# Refining a nanobody against a Rho termination factor-like N-terminal domain-containing protein

The target is a Rho termination factor-like N-terminal domain-containing protein, possibly a single domain of it: MPKYTVTNNAFLVQDGKVFKAGETIELTAEQAERLGNKVEATSETELSGKTVKELKEEAKMANIEGYSQMNKEELIAALAKDGEQEDEAAPTEDGEQD

The starting binder is a nanobody of 121 residues: QVQLQESGGGLVQAGGSLRLSCAASRSILRYYRMNWYRQPPGMQRELVATISNKGRTDYADSVKGRFTISRDRARNTVYLQMNSLKPEDTGVYYCNAYRYKREIGKEWDYWGQGTQVTVSS

Structure prediction before any mutation:
Amino acid sequence: MPKYTVTNNAFLVQDGKVFKAGETIELTAEQAERLGNKVEATSETELSGKTVKELKEEAKMANIEGYSQMNKEELIAALAKDGEQEDEAAPTEDGEQD
Amino acid sequence: QVQLQESGGGLVQAGGSLRLSCAASRSILRYYRMNWYRQPPGMQRELVATISNKGRTDYADSVKGRFTISRDRARNTVYLQMNSLKPEDTGVYYCNAYRYKREIGKEWDYWGQGTQVTVSS
């Protein structure tokens, strides 16, 4: 079952359970389409549909070392892991103290 | 390298709405924080809205409740829905893609060329 993340400014109810922003919910593709920007496919769901060439291009943009020698499964794992890390906001983290 | 192209700007009456788009030339939204900045006439550029690589959003106090940032990772596009526009929202709006990796001390910072938004009273 494809997994989706509930986006900011949304919460969803499925089978009596509340899913808040950032939580993962299982949806059919049709359900996700109807919800539009209230949900976003997880990295695993989205990346698994890409070719090795496309994944290597993303790995370059994500600054993944050694990506050129990785197979598809390795690329998906590295990209999903990198995308699960909260971005570092060095300029905004201490913006008031500048 | 990454190119960002804003569109959707224009002239609108106060109380109106606009939707800005920022198209990225590469698949970066999973890894980069995406920002909308604006530069009012004769003033410094200021952050308006931000969406993290994980999809978490935040806004400047002056636009909360009126503006919504969103994205479409499949289309490598970030949007800014601007409702209930005011004359003070006038300025050049810039899309920005930012990534910092502390462990290697590297920063990536890409800017679009901007799109003009003018709100008349």
């Amino acid at each position: 079952m494809p997994k989706y993340t509930v986006t900011n400014n949304a919460f969803l109810v499925q089978d009596g359970k509340v899913f808040k922003a950032g939580e993962t919910i299982e949806l059919t593709a049709e359900q996700a389409e109807r919800l539009g920007n209230k949900v976003e496919a997880t990295s695993e769901t989205e990346l698994s549909g890409k070719t090795v060439k496309e994944l290597k291009e993303e790995a370059k943009m994500a600054n993944i070392e050694g990506y050129s020698q990785m197979n598809k499964e390795e690329l998906i794992a590295a990209l999903a892991k990198d995308g699960e890390q909260e971005d570092e906001a060095a300029p905004t983290e201490d913006g008031e103290q500048d | 390298q990454v190119q960002l192209q804003e569109s959707g700007g224009g002239l609108v009456q106060a109380g109106g709405s606009l939707r800005l788009s920022c198209a990225a030339s590469r698949s970066i939204l999973r890894y980069y924080r995406m920002n909308w900045y604006r530069q009012p006439p004769g003033m410094q550029r200021e952050l308006v809205a931000t969406i993290s690589n994980k999809g978490r959003t935040d806004y400047a106090d002056s636009v909360k409740g009126r503006f919504t940032i969103s994205r479409d990772r499949a289309r490598n596009t970030v949007y800014l829905q601007m409702n209930s526009l005011k004359p003070e929202d006038t300025g050049v709006y810039y899309c920005n893609a930012y990534r910092y990796k502390r462990e290697i001390g590297k920063e990536w910072d890409y800017w679009g060329q901007g799109t003009q938004v003018t709100v008349s009273s």

The site is strongly acidic. The binder's CDR1 lies against a helical surface that includes the target's Glu46, Glu58, Met61, Ala62 and Leu79, while CDR2 and CDR3 reach the target's stretch from Asp82 to Ala90, where a helix gives way to an acidic tail.

All structures and binding outcomes here are computed, not measured. Each round mutates the binder and compares the variant with the parent sequence, the best design up to that point. Numbering is sequential along each chain and follows no antibody scheme.

## Round 1: I104L

The binder's Ile104, in CDR3, has no lasting contact with the target. With I104L, the predicted grip on the target tightens, and the mutation is carried forward.

Leu104 just brushes the target's Asn63. Leucine branches farther from the backbone than isoleucine and may fit the loop better, though so light a contact explains little.

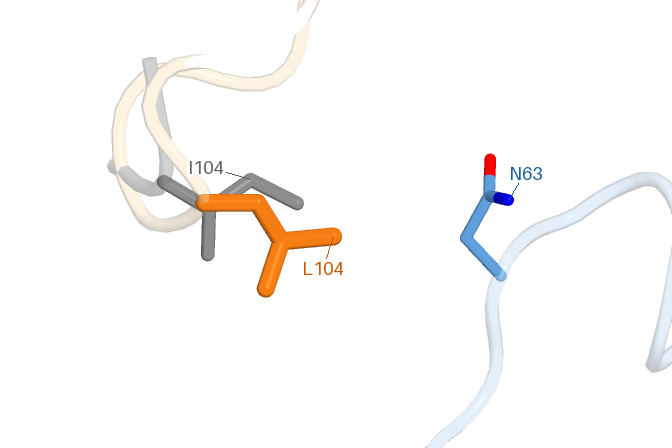
I104L near the target's Asn63, with the old side chain in gray, the new one in orange and target residues in blue. Only one of the repeated predictions is pictured each time, with dashes for its possible hydrogen bonds; some don't hold up in repeat predictions, and the text doesn't count them.

## Round 2: N53D

The binder's Asn53, in CDR2, hydrogen-bonds to the target's backbone at Gly83, Gln85 and Asp87. Should N53D be adopted, the target is expected to be held far more weakly.

The variant has no reliable modelled placement. Aspartate keeps asparagine's shape but cannot donate side-chain hydrogen bonds, and its charge is probably unwelcome at this spot in the acidic tail.

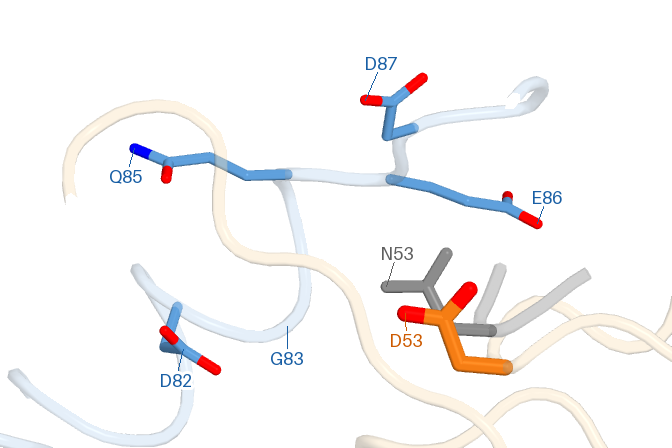
N53D beside the target's Asp82, Gly83, Gln85, Glu86 and Asp87.

## Round 3: R30S and R102L

The binder's Arg30 forms salt bridges with the target's Glu46 and Glu58, hydrogen-bonds to Ser43 and rests on Leu47. The binder's Arg102 has a backbone hydrogen bond with the target's Glu88. The predicted effect of R30S and R102L, judged against the parent sequence, is a large reduction in binding.

No dependable binding arrangement emerges. Removing positive charge opposite an acidic surface is a plausible cause, but neither mutation is tested alone.

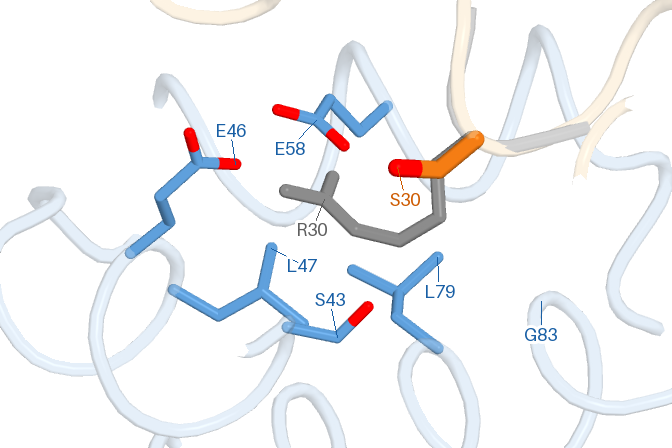
R30S, with the variant laid onto the parent's pose, near the target's Ser43, Glu46, Leu47 and Glu58.

## Round 4: N53A

N53A removes the binder's amide at the position that bonds to the backbone of the target's Gly83, Gln85 and Asp87. What it produces in the model is weaker binding.

Ala53 only grazes the target's Asp87, and the binder's Arg33 stops resting against that residue. Because alanine adds no charge, the result suggests that the amide itself is useful.

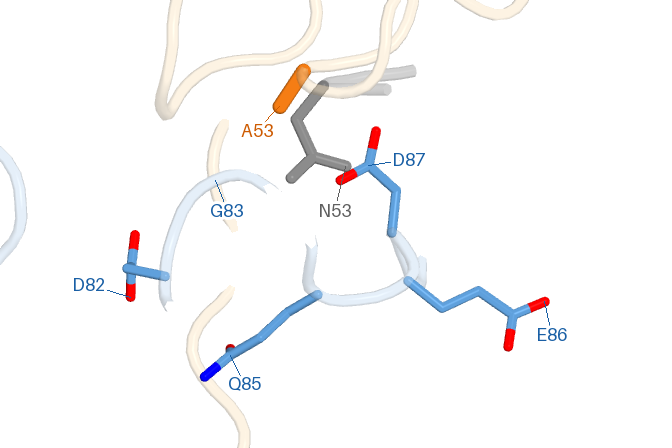
N53A with the target's Gly83, Gln85 and Asp87.

## Round 5: Y31H and S52I

The binder's Tyr31 lies against the target's Glu58, Ala62 and Leu79 and hydrogen-bonds to Glu58. The binder's Ser52 hardly reaches the target's Asp87. The modelled grip of the Y31H and S52I variant tightens, and both mutations join the parent sequence.

His31 keeps tyrosine's partners and adds a hydrogen bond to the target's Asp82, while Ile52 settles against Asp87. The binder's Arg73 gains a bond to the target's Ser43, although some CDR2 bonds to the tail disappear. Histidine's ring nitrogens may suit a place between carboxylates, but either mutation could drive the gain.

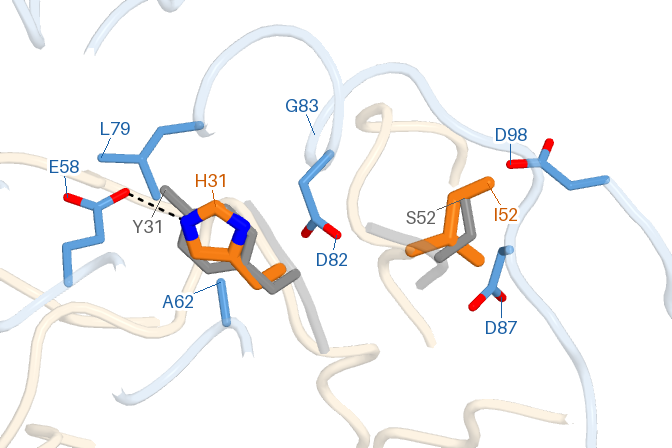
Y31H and S52I among the target's Glu58, Ala62, Leu79, Asp82 and Asp87.

## Round 6: Y100F

The binder's Tyr100, in CDR3, leans on the target's Ala90. Should Y100F be adopted, the target is predicted to be held about equally tightly, so tyrosine stays.

Phe100 rests on the target's neighbouring Pro91. The hydroxyl appears dispensable when the aromatic ring remains.

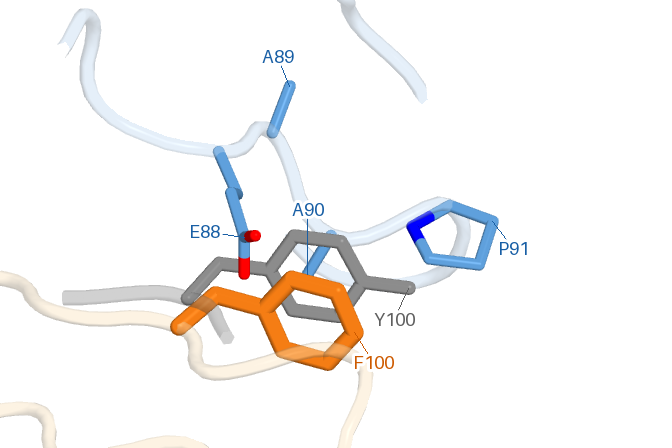
Y100F near the target's Ala90 and Pro91.

## Round 7: Y98N and W108E

The binder's Tyr98 sits against the target's Ala90, and its Trp108 against the target's Asn63. The computed effect of Y98N and W108E on binding is a steep reduction.

Asn98 loses touch with the target, Glu108 hydrogen-bonds to Asn63, and the binder shifts position. The new bond probably cannot offset the lost aromatic surface and added negative charge, though each mutation's share is unknown.

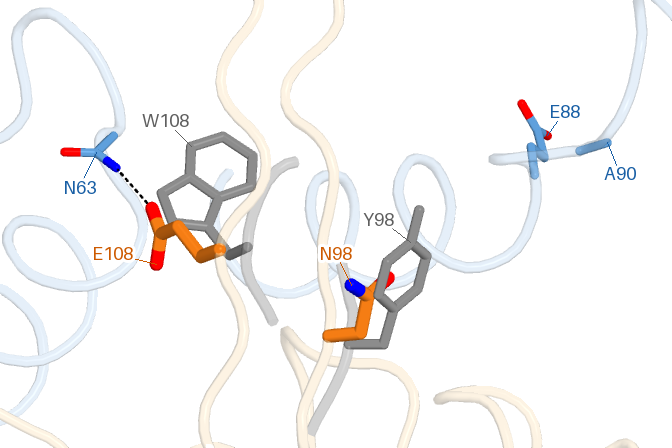
Y98N and W108E with the target's Asn63, Glu88 and Ala90.

## Round 8: I52V and T57I

In CDR2, the binder's Ile52 contacts the target's Asp87, and its Thr57 skims the target's Asn8. What I52V and T57I produce is tighter predicted binding, and both are carried forward.

Val52 keeps the Asp87 contact. Ile57 nestles against Asn8 and makes a backbone hydrogen bond with it. Better anchoring at this edge of the site is a reasonable explanation, although the pairing prevents crediting T57I alone.

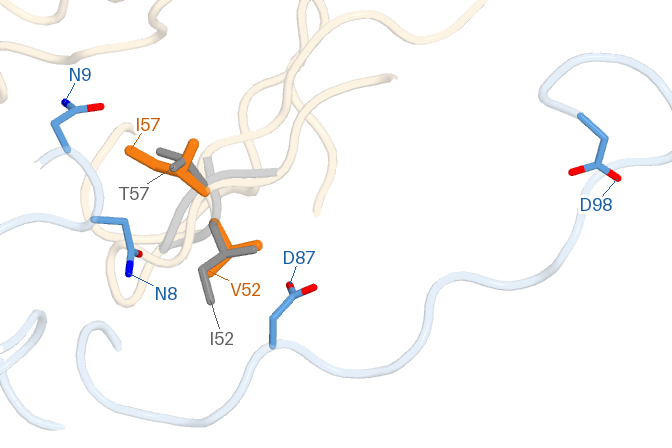
I52V and T57I near the target's Asn8, Asn9 and Asp87.

## Round 9: Y100H

In this parent sequence, the binder's Tyr100 lies on the target's Pro91. With Y100H, the predicted grip loosens.

His100 finds no stable partner, and the binder's Tyr98 leaves the target's Ala90. Since phenylalanine was tolerated, this nonpolar part of the tail seems to prefer a larger, less polar ring.

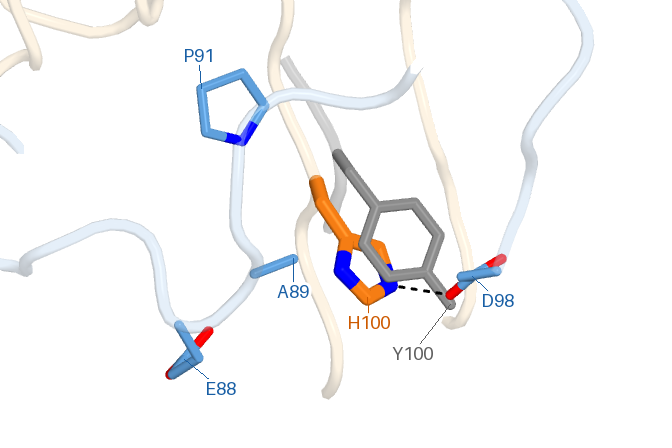
Y100H beside the target's Glu88, Ala89 and Pro91.

## Round 10: S27E and L104M

The binder's Ser27 touches the target's Glu58, and its Leu104 touches the target's Asn63. Should S27E and L104M be adopted, the target is expected to be held more weakly.

Glu27 forms a salt bridge with the target's Lys50 but sits close to the negative Glu58. Met104 moves to the target's Glu65, and the binder shifts, losing the contact between its Ile57 and the target's Asn8. Crowding or repulsion at position 27 may contribute, as may the loss of leucine.

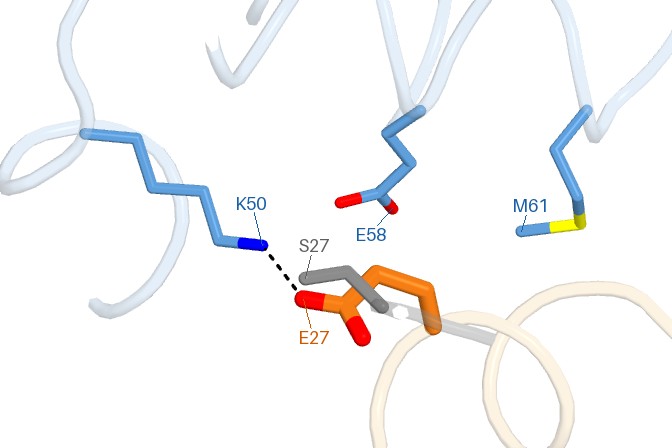
S27E among the target's Lys50, Glu58 and Met61.

## Round 11: R26N

The binder's Arg26, in CDR1, rests against the target's Met61. Judged against the parent sequence, the predicted effect of R26N is a reduction in binding.

Asn26 still reaches Met61, so the local contacts do not explain the result. Less positive charge facing an acidic target could matter, as could the binder's Tyr98 parting from the target's Ala90.

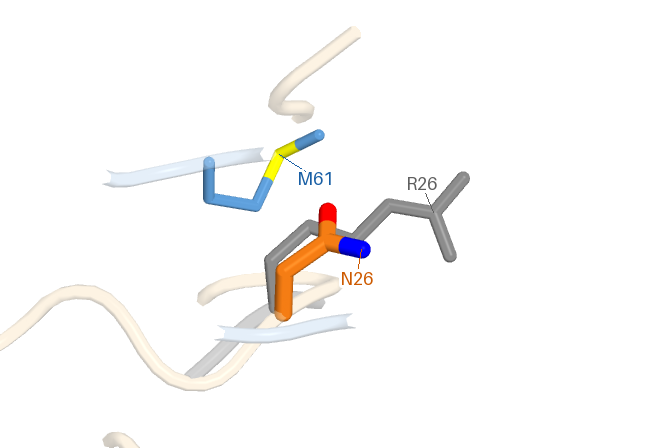
R26N next to the target's Met61.

## Round 12: N53H

The binder's Asn53 now hydrogen-bonds to the backbone of the target's Asp82. What N53H produces in the model is much weaker binding.

His53 instead bonds to the backbone of the target's Gln85 and presses against Gly83 and Asp87, while the binder's Ser70 loses the target's Asn37. Taken with aspartate and alanine, this suggests that the position needs both asparagine's compact shape and its neutral amide.

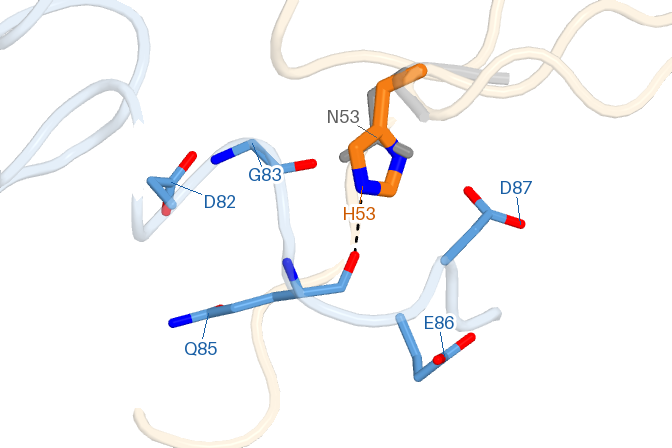
N53H with the target's Asp82, Gly83, Gln85 and Asp87.

## Round 13: G55K and Y100L

The binder's Gly55 lightly meets the target's Asn8, and its Tyr100 covers the target's Pro91. The predicted grip of the G55K and Y100L variant loosens sharply.

Lys55 makes no lasting contact, Leu100 moves to the target's Ala89, and the binder is displaced. Replacing glycine may strain the CDR2 turn, and leucine lacks a flat ring to lay against proline. Either could be responsible.

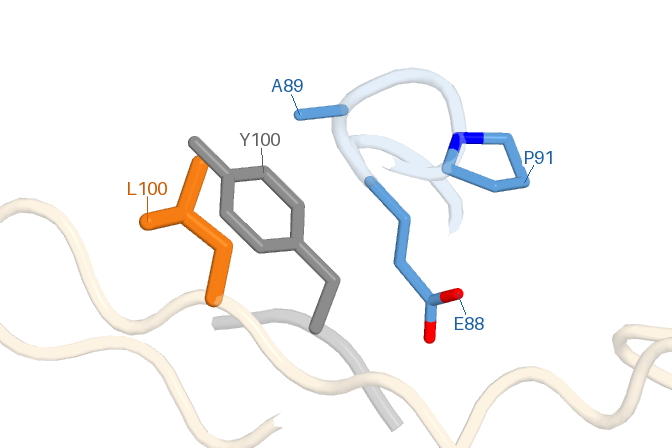
Y100L near the target's Glu88, Ala89 and Pro91.

## Round 14: R102L and L104I

The binder's Arg102 has a backbone hydrogen bond with the target's Glu88, and its Leu104 contacts the target's Asn63. Should R102L and L104I be adopted, the target is predicted to be held far more weakly.

Neither new residue stays in contact. L104I undoes the gain of round 1, which probably accounts for part of the decline. R102L also featured in round 3, making it suspect, though it is never isolated.

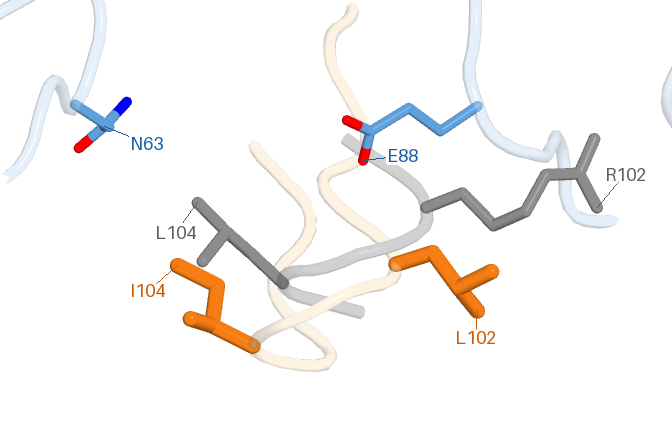
R102L and L104I with the target's Asn63 and Glu88.

## Round 15: V52D

The binder's Val52 lies against the target's Asp87. The computed effect of V52D on binding is roughly neutral, and valine is retained.

Asp52 keeps the contact despite bringing negative charges together. A salt bridge gained between the binder's Arg56 and the target's Glu86 may compensate. Position 52 appears much more forgiving than its neighbour, 53.

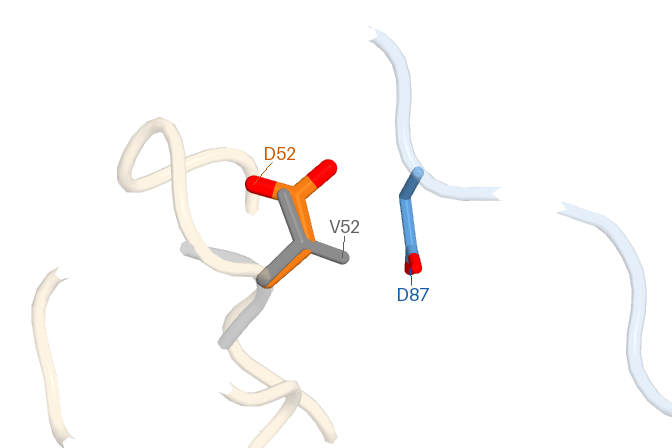
V52D beside the target's Asp87.

## Round 16: R99K and D109Y

The binder's Arg99 forms a salt bridge with the target's Asp82, rests on Ala62, and hydrogen-bonds to Asn63 and the Ala62 backbone. The binder's Asp109 has no regular partner on the target. What R99K and D109Y produce is weaker predicted binding.

Lys99 preserves the salt bridge and the Ala62 packing but loses the hydrogen bonds, and Tyr109 remains out of contact. Arginine's broad guanidinium group may bridge partners that lysine cannot, although an indirect effect of D109Y is possible.

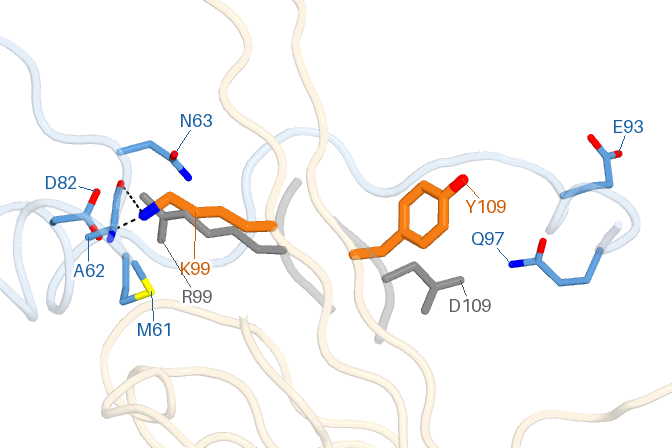
R99K and D109Y with the target's Ala62, Asn63 and Asp82.

## Round 17: S27Y

The binder's small Ser27 sits against the target's Glu58. With S27Y, the modelled grip loosens greatly.

Tyr27 contacts the target's Glu58 and Met61 and bonds to the Met61 backbone. However, the binder's Arg26 and Ile28 both lose Met61, and its Arg30 no longer rests on the target's Ser43. The bulky ring probably displaces its neighbours, consistent with the result when glutamate occupied this position.

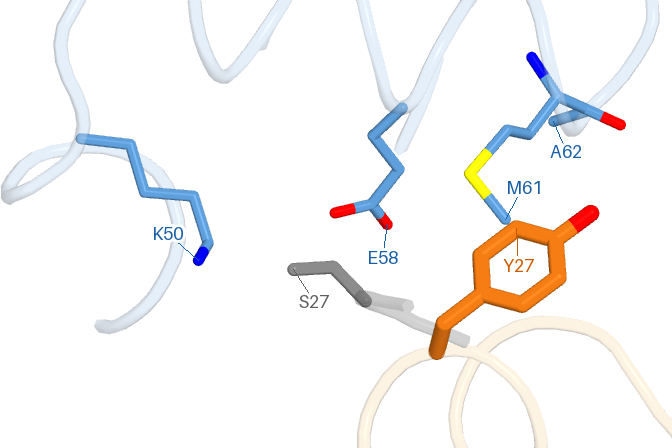
S27Y among the target's Lys50, Glu58, Met61 and Ala62.

## Round 18: Y32P and I57T

The binder's Tyr32 makes faint contact with the target's Met61, while its Ile57 lies against the target's Asn8 and shares a backbone hydrogen bond with it. Should Y32P and I57T be adopted, the target is expected to be held much more weakly.

The variant cannot be placed with confidence. Proline may distort CDR1, and threonine may give up the hold on Asn8, but their effects cannot be separated.

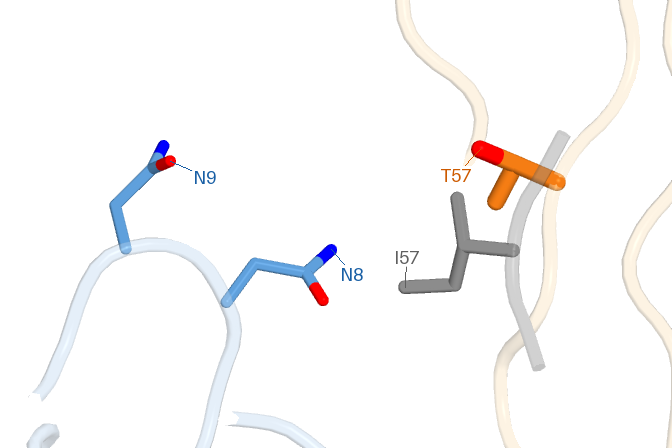
I57T near the target's Asn8 and Asn9.

## The resulting design

The best design overall comes from round 8 and differs from the start by Y31H, S52V, T57I and I104L: QVQLQESGGGLVQAGGSLRLSCAASRSILRHYRMNWYRQPPGMQRELVATIVNKGRIDYADSVKGRFTISRDRARNTVYLQMNSLKPEDTGVYYCNAYRYKRELGKEWDYWGQGTQVTVSS

It is predicted to bind far better than the starting nanobody, and its interface is modelled with confidence. The framework also takes part, with the binder's Arg71 and Arg73 forming salt bridges to the target's Glu40.

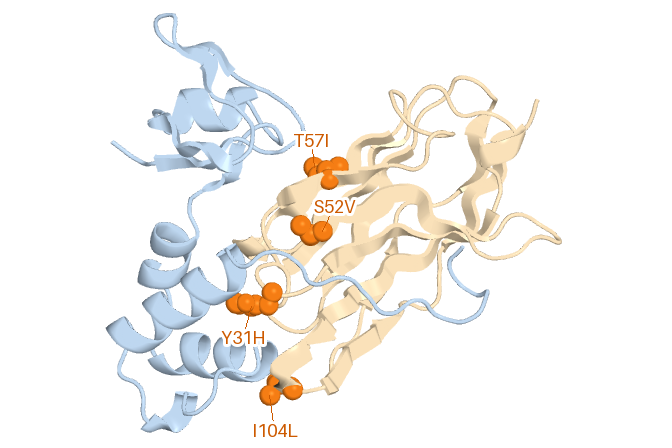
The whole final complex, with the target in pale blue, the binder in pale orange and the side chains that differ from the start as orange spheres.

## What this target wants from a binder

The predictions favor a binder that meets this acidic surface with well-placed positive charges and hydrogen-bond donors. The binder's Arg30 faces the target's Glu46 and Glu58, its Arg99 and Lys101 face Asp82, and its His31 links Glu58 to Asp82. Arginine is preferred over asparagine at binder position 26 and seems worth keeping at 102.

Single mutations support asparagine at binder position 53, a small residue at 27, tyrosine or phenylalanine at 100, and leucine over isoleucine at 104. Paired mutations point less firmly to isoleucine at 57 and aromatic residues at 98 and 108. Position 52 accepts either valine or aspartate.

The predictions argue against crowding CDR1 near the target's Met61 or trading away the interface arginines, and they counsel caution over replacing the binder's Gly55 or putting proline at 32. Above all, they favor side chains that add contacts without dislodging their neighbours.